Target, V-type proton ATPase subunit G from Ecdysozoa: MASQTQGIQQLLAAEKRAAEKINEARKRKAQRLKQAKQEAQAEIEKYRLERERQFKEYEQKYLGKKEDIEMKIKQDTEDTIKKMEDSVVKNKQQVCYQ

Starting binder: GFKKALKKAKKEVKEAYKELKADVKDLGKDYKEVLKIAKKLDGDDDLKKAKSAAKKIKKAIKILQKDIKEVKDFLRELEDAEREFEREEERQ

Structure prediction before any mutation:
Amino acid sequence: MASQTQGIQQLLAAEKRAAEKINEARKRKAQRLKQAKQEAQAEIEKYRLERERQFKEYEQKYLGKKEDIEMKIKQDTEDTIKKMEDSVVKNKQQVCYQ
Amino acid sequence: GFKKALKKAKKEVKEAYKELKADVKDLGKDYKEVLKIAKKLDGDDDLKKAKSAAKKIKKAIKILQKDIKEVKDFLRELEDAEREFEREEERQ
Repeated sequence: MASQTQGIQQLLAAEKRAAEKINEARKRKAQRLKQAKQEAQAEIEKYRLERERQFKEYEQKYLGKKEDIEMKIKQDTEDTIKKMEDSVVKNKQQVCYQ
Repeated sequence: GFKKALKKAKKEVKEAYKELKADVKDLGKDYKEVLKIAKKLDGDDDLKKAKSAAKKIKKAIKILQKDIKEVKDFLRELEDAEREFEREEERQ
């Protein structure tokens, strides 16, 4: 009789620990993935702004011969940004729904 | 800058991976404990409760294992982005 009651109490305790742990684990995962995504997105934006600043600097210095350089810089910047975004965003849907 | 931010993002994802693996291990201990208790129970109602608890814990483990796969996939994508950035720097 006493060992049956103790066993049921241990059972309920294990079930409660499991329920609390899954809730906390999913919260921590969501927080960490959100932070990781925000860090990557913030750096992509800083990269875009710096390339824009560099483009304006070249435009002011080399106004007469800049069309080819300008086009190359823009293309390289967009290609790099796209690769970063593609690599980071693939898990976006799962991260966002938590 | 750029490389440093990717390292910080990878660190957060690696911590999520570590924590989820530890959580799955702990749930595995709870699952084994429930099965051990169930072997000693006699009543139909008590056995039903034990089966329900085991099922809930097993489901939780499967959910977290799926989360671990998601986290590993995200980490791989961050590593791919880092390698691609290094290749672009070498071209300049």

The binder's two helices lie along a helical stretch of the target, mainly from Gln4 to Glu43. This site mixes nonpolar residues, such as Leu11, Ala18 and Ile22, with basic ones, such as Arg17, Lys29 and Arg32. All structures and changes in binding here come from computation, not experiment. Replacements are always in the binder, and each mutant is compared with the parent, the best design up to that point.

## Mutant 1

Problem: Asp46, in the second helix, rests against target Ile8. What does Asp46Asn do?

Solution: The mutant is expected to be a stronger binder and becomes the parent. Asn46 still touches Ile8 and hydrogen-bonds to target Gln4, which also gains a backbone hydrogen bond with binder Asp42. An amide can donate as well as accept hydrogen bonds, which may help anchor this end.

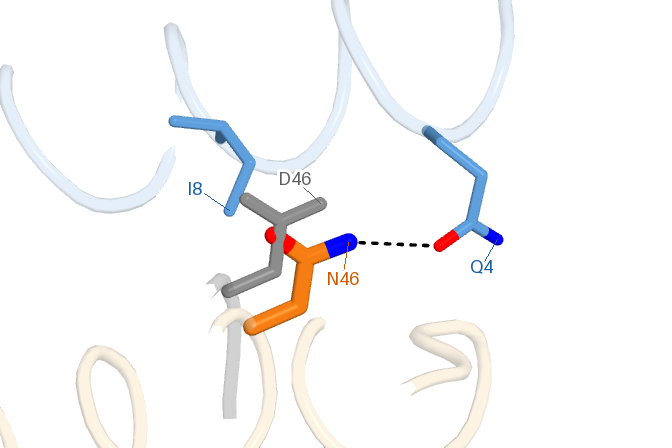
Asp46Asn beside target Gln4 and Ile8, with the old side chain gray, the new one orange and target residues blue. Each close-up shows one of several predicted models, with close polar atoms joined by dashes; a bond that most other predictions lack is treated as absent in the text.

## Mutant 2

Problem: Lys8 grazes target Glu39, Asp23 pairs with target Lys21 and Arg28, Val34 touches target Leu11, and Ile63 meets target Ile22 and Arg26. How does Lys8Asn+Asp23Gly+Val34Arg+Ile63Tyr fare?

Solution: It ranks far worse, and no reliable complex emerges. Lost salt bridges, a helix-weakening glycine or a charge against Leu11 could each contribute.

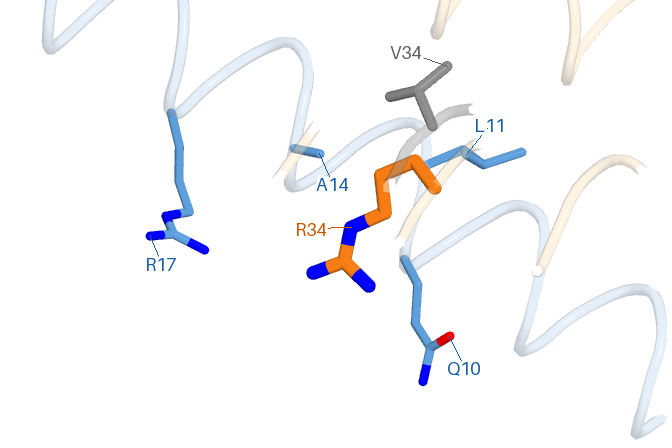
Val34Arg with target Gln10, Leu11, Ala14 and Arg17.

## Mutant 3

Problem: The terminal Gln92 only brushes target Arg51. What follows from Gln92Tyr?

Solution: Computed binding is essentially unchanged, so the parent stays. The tyrosine merely skims target Asp76, apparently finding nowhere to bury its ring.

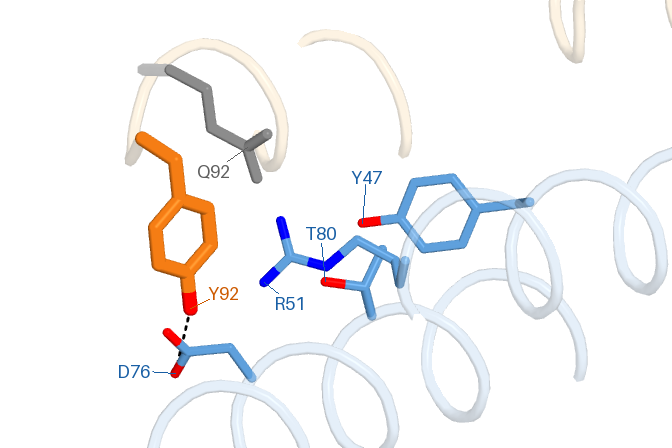
Gln92Tyr with target Tyr47, Arg51, Asp76 and Thr80.

## Mutant 4

Problem: Leu41, in the loop between the helices, covers target Gly7 and Ile8. What is the effect of Leu41Gln?

Solution: It is expected to reduce affinity. Gln41 hardly reaches Ile8, and binder Asn46 loses its hydrogen bond to target Gln4. A polar side chain seems a poor cover for this nonpolar patch.

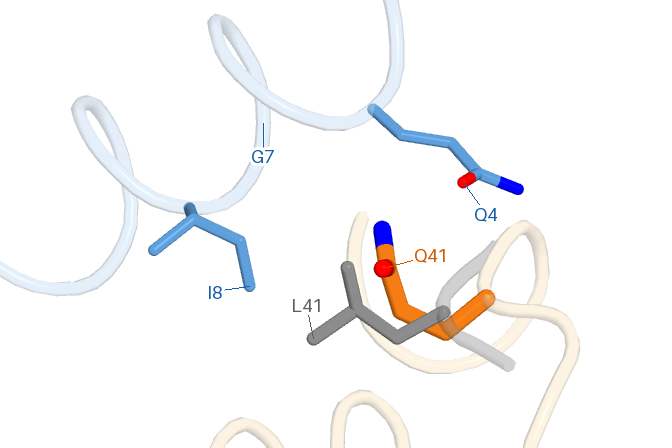
Leu41Gln with target Gln4, Gly7 and Ile8.

## Mutant 5

Problem: Lys8, in the first helix, makes slight contact with target Glu39. How does Lys8Asp compare?

Solution: It ranks about level and is not kept. Asp8 is just as marginal a neighbor of Glu39, probably too loosely engaged for the charge reversal to matter.

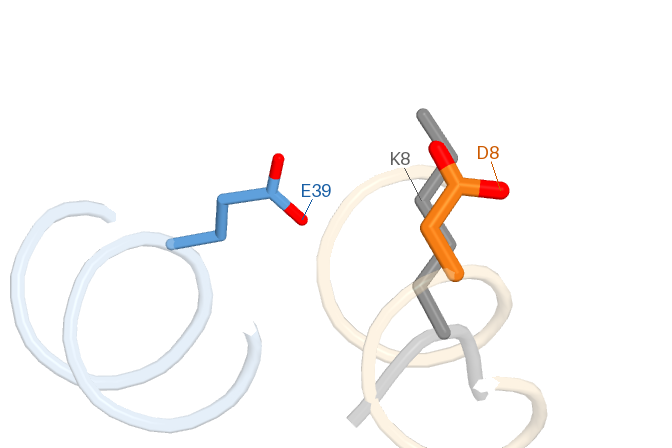
Lys8Asp with target Glu39.

## Mutant 6

Problem: Ile63, in the second helix, lies against target Ile22 and Arg26. What happens with Ile63Val?

Solution: Predicted affinity holds steady, and the parent is retained. Valine reaches both residues, so isoleucine's extra carbon appears dispensable.

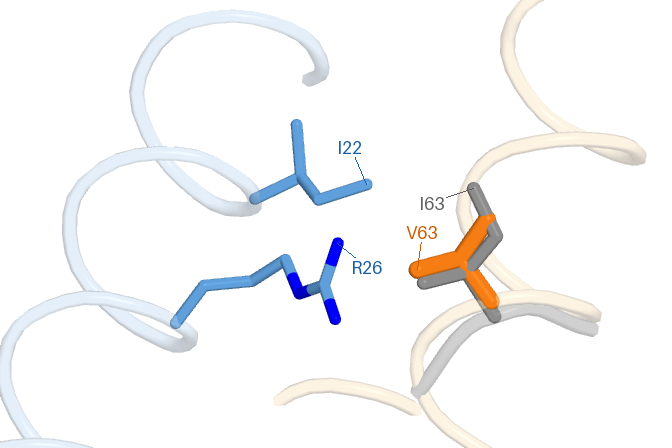
Ile63Val with target Ile22 and Arg26.

## Mutant 7

Problem: Ala16 touches target Arg32, Ala60 and Leu64 share target Ile22, Leu64 also meets target Ala25, and Glu84 has no stable partner. What does Ala16Gln+Ala60Phe+Leu64Trp+Glu84Tyr do?

Solution: Computed binding goes down sharply, with no dependable placement of the binder. Two large rings a helical turn apart may crowd Ile22, though no replacement is tested alone.

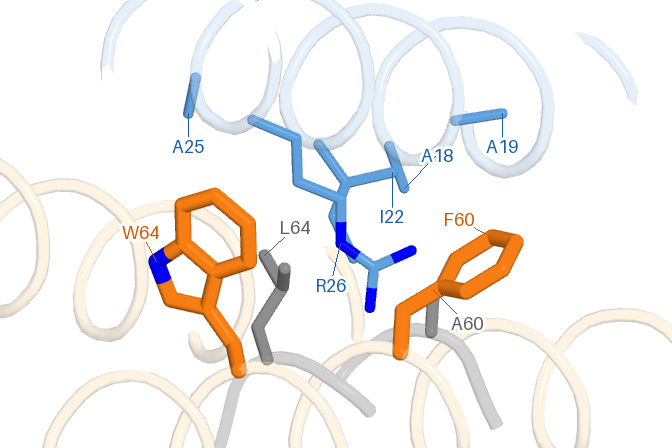
Leu64Trp and Ala60Phe with target Ala18, Ala19, Ile22, Ala25 and Arg26.

## Mutant 8

Problem: Leu64 sits on target Ile22 and Ala25. How does Leu64Lys rank?

Solution: It ranks worse. Lys64 leaves both for target Lys21, hydrogen-bonding to its backbone, and brings a positive charge near target Lys29. Binder Glu12 also loses its salt bridge to target Arg32. The new bond probably cannot repay the repulsion and lost nonpolar packing.

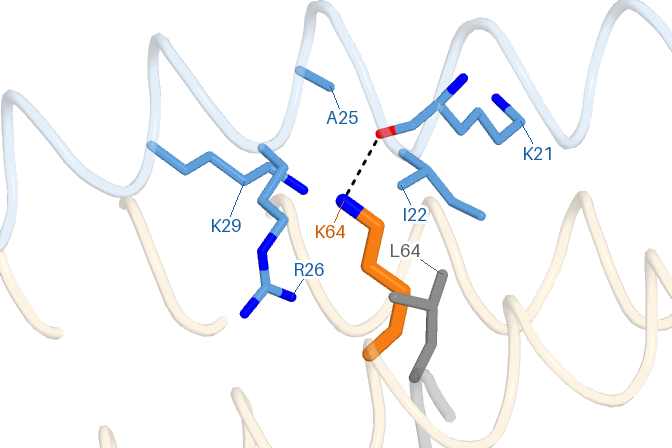
Leu64Lys with target Lys21, Ile22, Ala25, Arg26 and Lys29.

## Mutant 9

Problem: Lys8 skims target Glu39, Ala9 meets target Ala36, Asn46 bonds to target Gln4, and Leu64 covers target Ile22 and Ala25. What comes of Lys8Phe+Ala9Leu+Asn46Ser+Leu64Asp?

Solution: The mutant is expected to be a much weaker binder, and its position on the target is uncertain. A charge at 64 is a suspect, given the lysine result, but crowding at 9 or losing the amide at 46 could contribute.

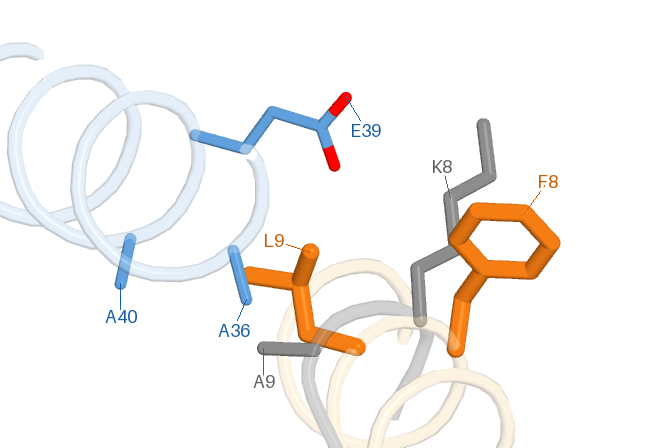
Ala9Leu and Lys8Phe with target Ala36, Glu39 and Ala40.

## Mutant 10

Problem: Glu70, in the second helix, forms a salt bridge with target Lys29. What does Glu70Lys change?

Solution: Computed binding goes down. Lys70 finds no lasting partner, and the lost attraction to Lys29 is the likely cost.

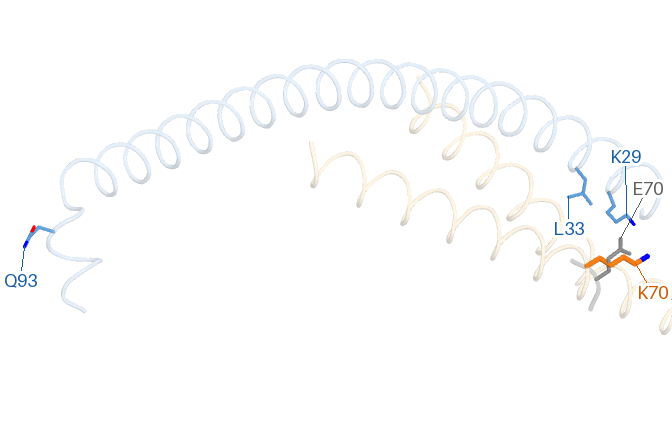
Glu70Lys with target Lys29, Leu33 and Gln93.

## Mutant 11

Problem: Asp30, in the first helix, forms a salt bridge with target Arg17. What does Asp30Ile change?

Solution: It is expected to enhance affinity and is carried forward. Ile30 lies against target Ala14, Arg17 and Ala18. Burying the alanines' methyl groups probably outweighs an exposed ion pair, especially as binder Glu33 still pairs with Arg17.

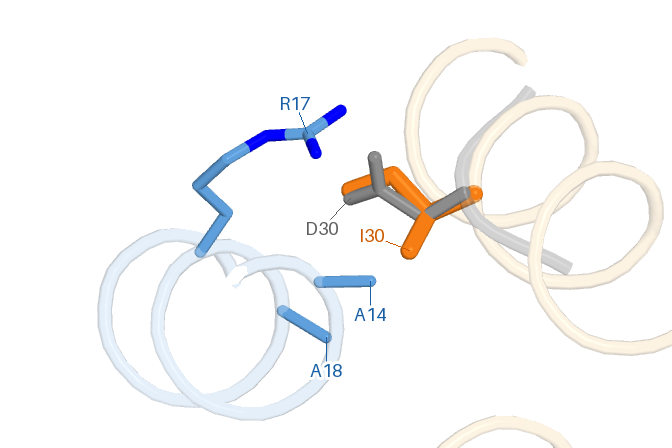
Asp30Ile with target Ala14, Arg17 and Ala18.

## Mutant 12

Problem: Leu41 still covers target Gly7 and Ile8. How does Leu41Val fare?

Solution: This mutant ranks worse. Valine only grazes target Gln4 and Ile8. Together with the glutamine result, this suggests that the position needs both nonpolar character and leucine's reach.

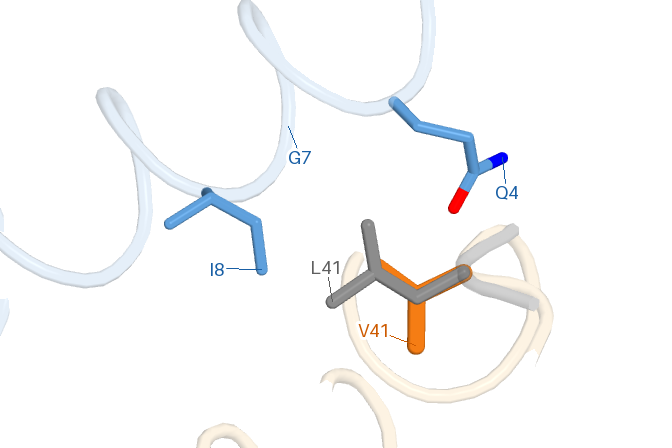
Leu41Val with target Gln4, Gly7 and Ile8.

## Mutant 13

Problem: Phe2 touches target Glu43, Ile44 and Met84, Ala60 meets target Ile22, Phe85 contacts target Tyr47 and Met84, and Gln92 brushes target Arg51. What follows from Phe2Trp+Ala60Met+Phe85Met+Gln92Asn?

Solution: Computed binding goes up, making this the new parent. On the target, Trp2 meets Glu43 and Tyr47, Met60 spans Ala18, Ala19 and Ile22, and Met85 covers Ile44 and Tyr47. Asn92 hydrogen-bonds to Tyr47 and rests on Arg51. Binder Leu6 also reaches target Ile44, and binder Glu84 pairs with target Arg48. Broader packing may explain the gain, but the credit belongs to the set.

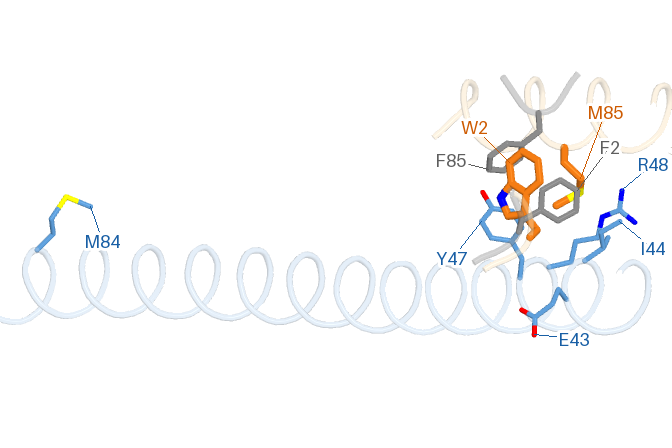
Phe2Trp and Phe85Met with target Glu43, Ile44, Tyr47, Arg48 and Met84.

## Mutant 14

Problem: Glu19 pairs with target Arg32, Leu27 touches target Ala18 and Lys21, Ile30 covers target Ala14, Arg17 and Ala18, and Phe74 meets target Leu33 and Lys37. What does Glu19Leu+Leu27Phe+Ile30Arg+Phe74Trp do?

Solution: It is expected to reduce affinity greatly. The new rings keep the old contacts, but Leu19 gives up the salt bridge and Arg30 sits near the like charges of target Arg17 and Lys21. These electrostatic changes are plausible causes, though neither is isolated.

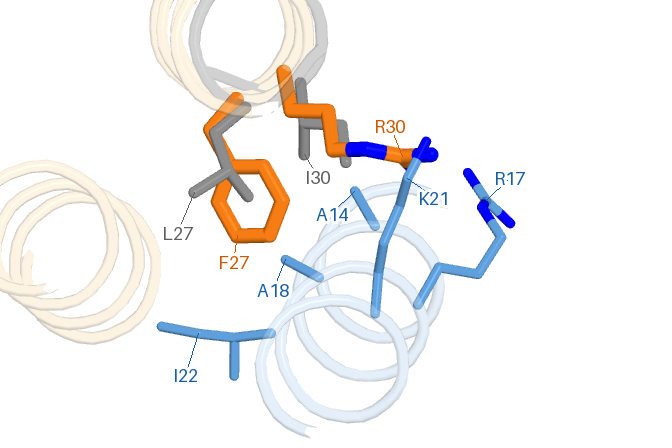
Ile30Arg and Leu27Phe with target Ala14, Arg17, Ala18, Lys21 and Ile22.

## Mutant 15

Problem: Ala16 touches target Arg32, Asp67 pairs with target Arg26 and Lys29, Ala81 grazes target Ile44, and Met85 covers Ile44 and target Tyr47. How does Ala16Met+Asp67Met+Ala81Met+Met85Trp compare?

Solution: The mutant is expected to be a weaker binder. All the larger side chains find additional packing, yet Met67 cannot keep aspartate's salt bridges. That loss may outweigh the added surface.

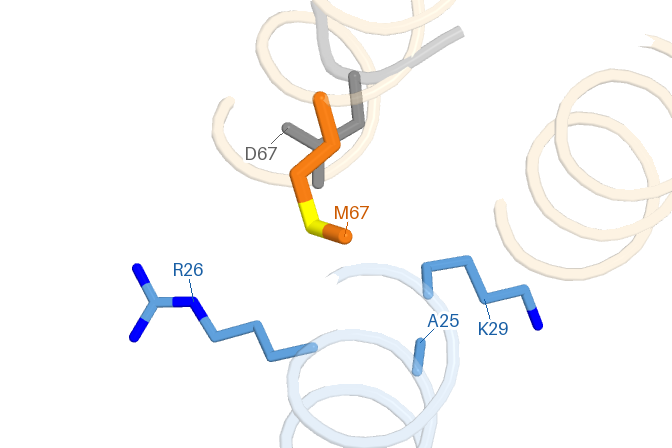
Asp67Met with target Ala25, Arg26 and Lys29.

## Mutant 16

Problem: Leu6 touches target Ile44, Asn46 bonds to target Gln4, Met60 spans target Ala18, Ala19 and Ile22, and Asn92 bonds to target Tyr47. What happens with Leu6Ile+Asn46Asp+Met60Pro+Asn92Gln?

Solution: It ranks worse. Ile6 loses contact, both hydrogen bonds disappear, and Pro60 reaches only Ile22. Proline may distort the second helix, and Asp46 undoes an earlier gain, but their shares cannot be separated.

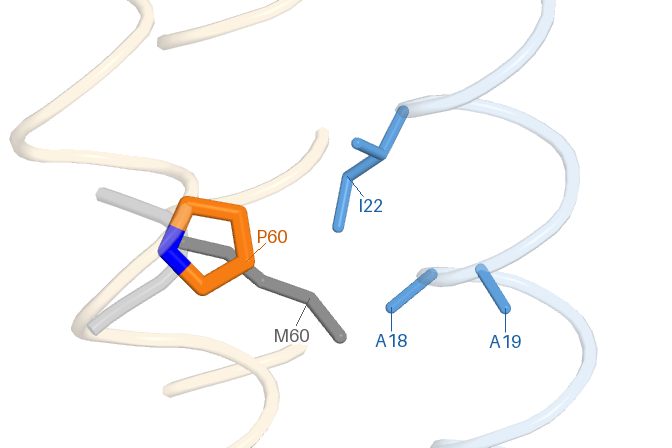
Met60Pro with target Ala18, Ala19 and Ile22.

## Mutant 17

Problem: Lys66, in the second helix, has no consistent contact with the target. What is the effect of Lys66Gly?

Solution: Computed binding barely moves, and the parent stands. Gly66 makes no contact either, and the helix apparently tolerates its flexibility.

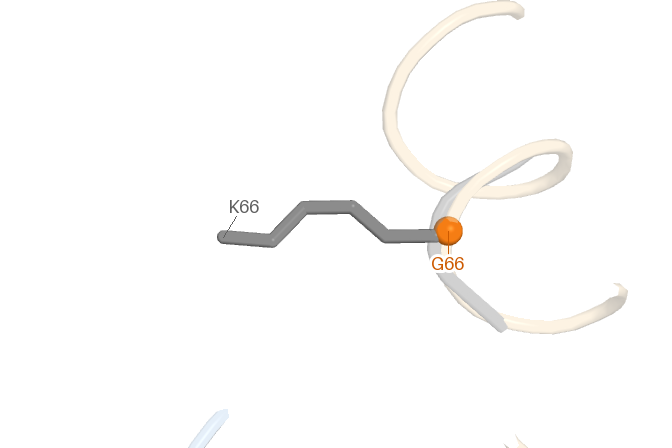
Lys66Gly, with the old binder laid onto the new pose and no target residue near enough to draw.

## Mutant 18

Problem: Glu12 pairs with target Arg32, Ile37 touches target Gly7, Gln10 and Leu11, Glu88 pairs with target Arg48, and Asn92 bonds to target Tyr47. How does Glu12Ile+Ile37Val+Glu88Met+Asn92Gln fare?

Solution: It ranks about the same and is set aside. Val37 keeps its neighbors, while the salt bridges and hydrogen bond go. Ile12 lies on target Arg32, Gln35 and Ala36, and Met88 on target Tyr47 and Arg51, so packing may offset the polar losses.

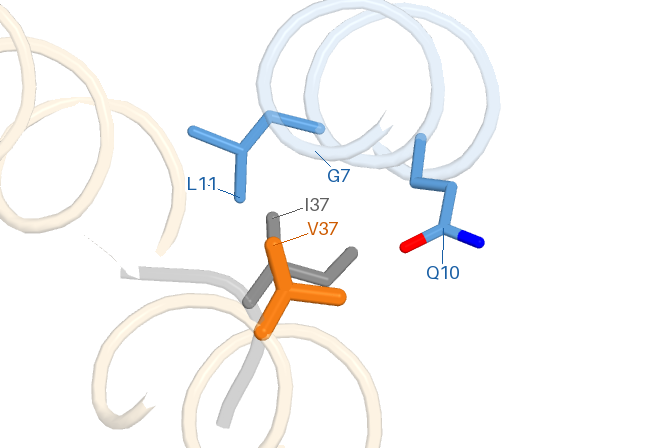
Ile37Val with target Gly7, Gln10 and Leu11.

## Mutant 19

Problem: Ile37, late in the first helix, rests on target Gly7, Gln10 and Leu11. What does Ile37Thr do?

Solution: Expected affinity stays much the same, so the parent remains. Thr37 still touches Gly7 and Leu11 and hydrogen-bonds to Gln10, perhaps compensating for its smaller nonpolar surface.

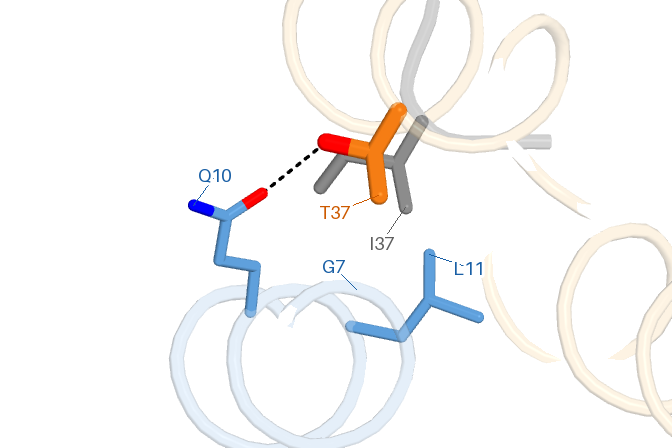
Ile37Thr with target Gly7, Gln10 and Leu11.

## What this target wants

The best design is mutant 13, which carries Phe2Trp+Asp30Ile+Asp46Asn+Ala60Met+Phe85Met+Gln92Asn. It ranks far better than the start, with a confidently modelled interface.

Final binder: GWKKALKKAKKEVKEAYKELKADVKDLGKIYKEVLKIAKKLDGDDNLKKAKSAAKKIKKMIKILQKDIKEVKDFLRELEDAEREMEREEERN

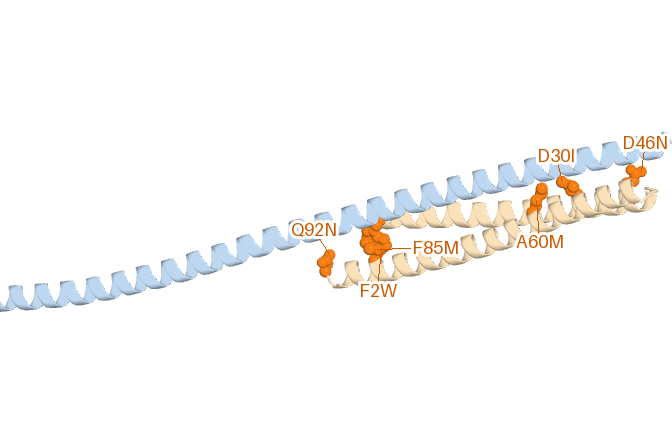
The final complex, with the target pale blue, the binder pale orange and side chains that differ from the start as orange spheres.

The predictions favor nonpolar side chains along the target's nonpolar stripe: leucine at binder position 41 over Gly7 and Ile8, isoleucine at 30 over Ala14 and Ala18, and leucine at 64 over Ile22 and Ala25. Binder Met60, Trp2, Met85 and Asn92 are favored as a group, the last three gathering around target Tyr47. At binder position 46, an amide that bonds to target Gln4 is preferred to an acid.

Acidic residues suit the basic flank, most clearly binder Glu70 facing target Lys29, and probably binder Asp67, Glu19 and Asp23. Salt bridges can still give way where nonpolar packing replaces them, as at 30. Binder positions 8, 37, 63 and 66 tolerate some change.

The predictions argue against shortening binder Leu41 or making it polar, and against positive charges near target Lys29. On the weaker evidence of combined replacements, they also discourage arginine at binder position 30, proline at 60, and bulky rings at both 60 and 64.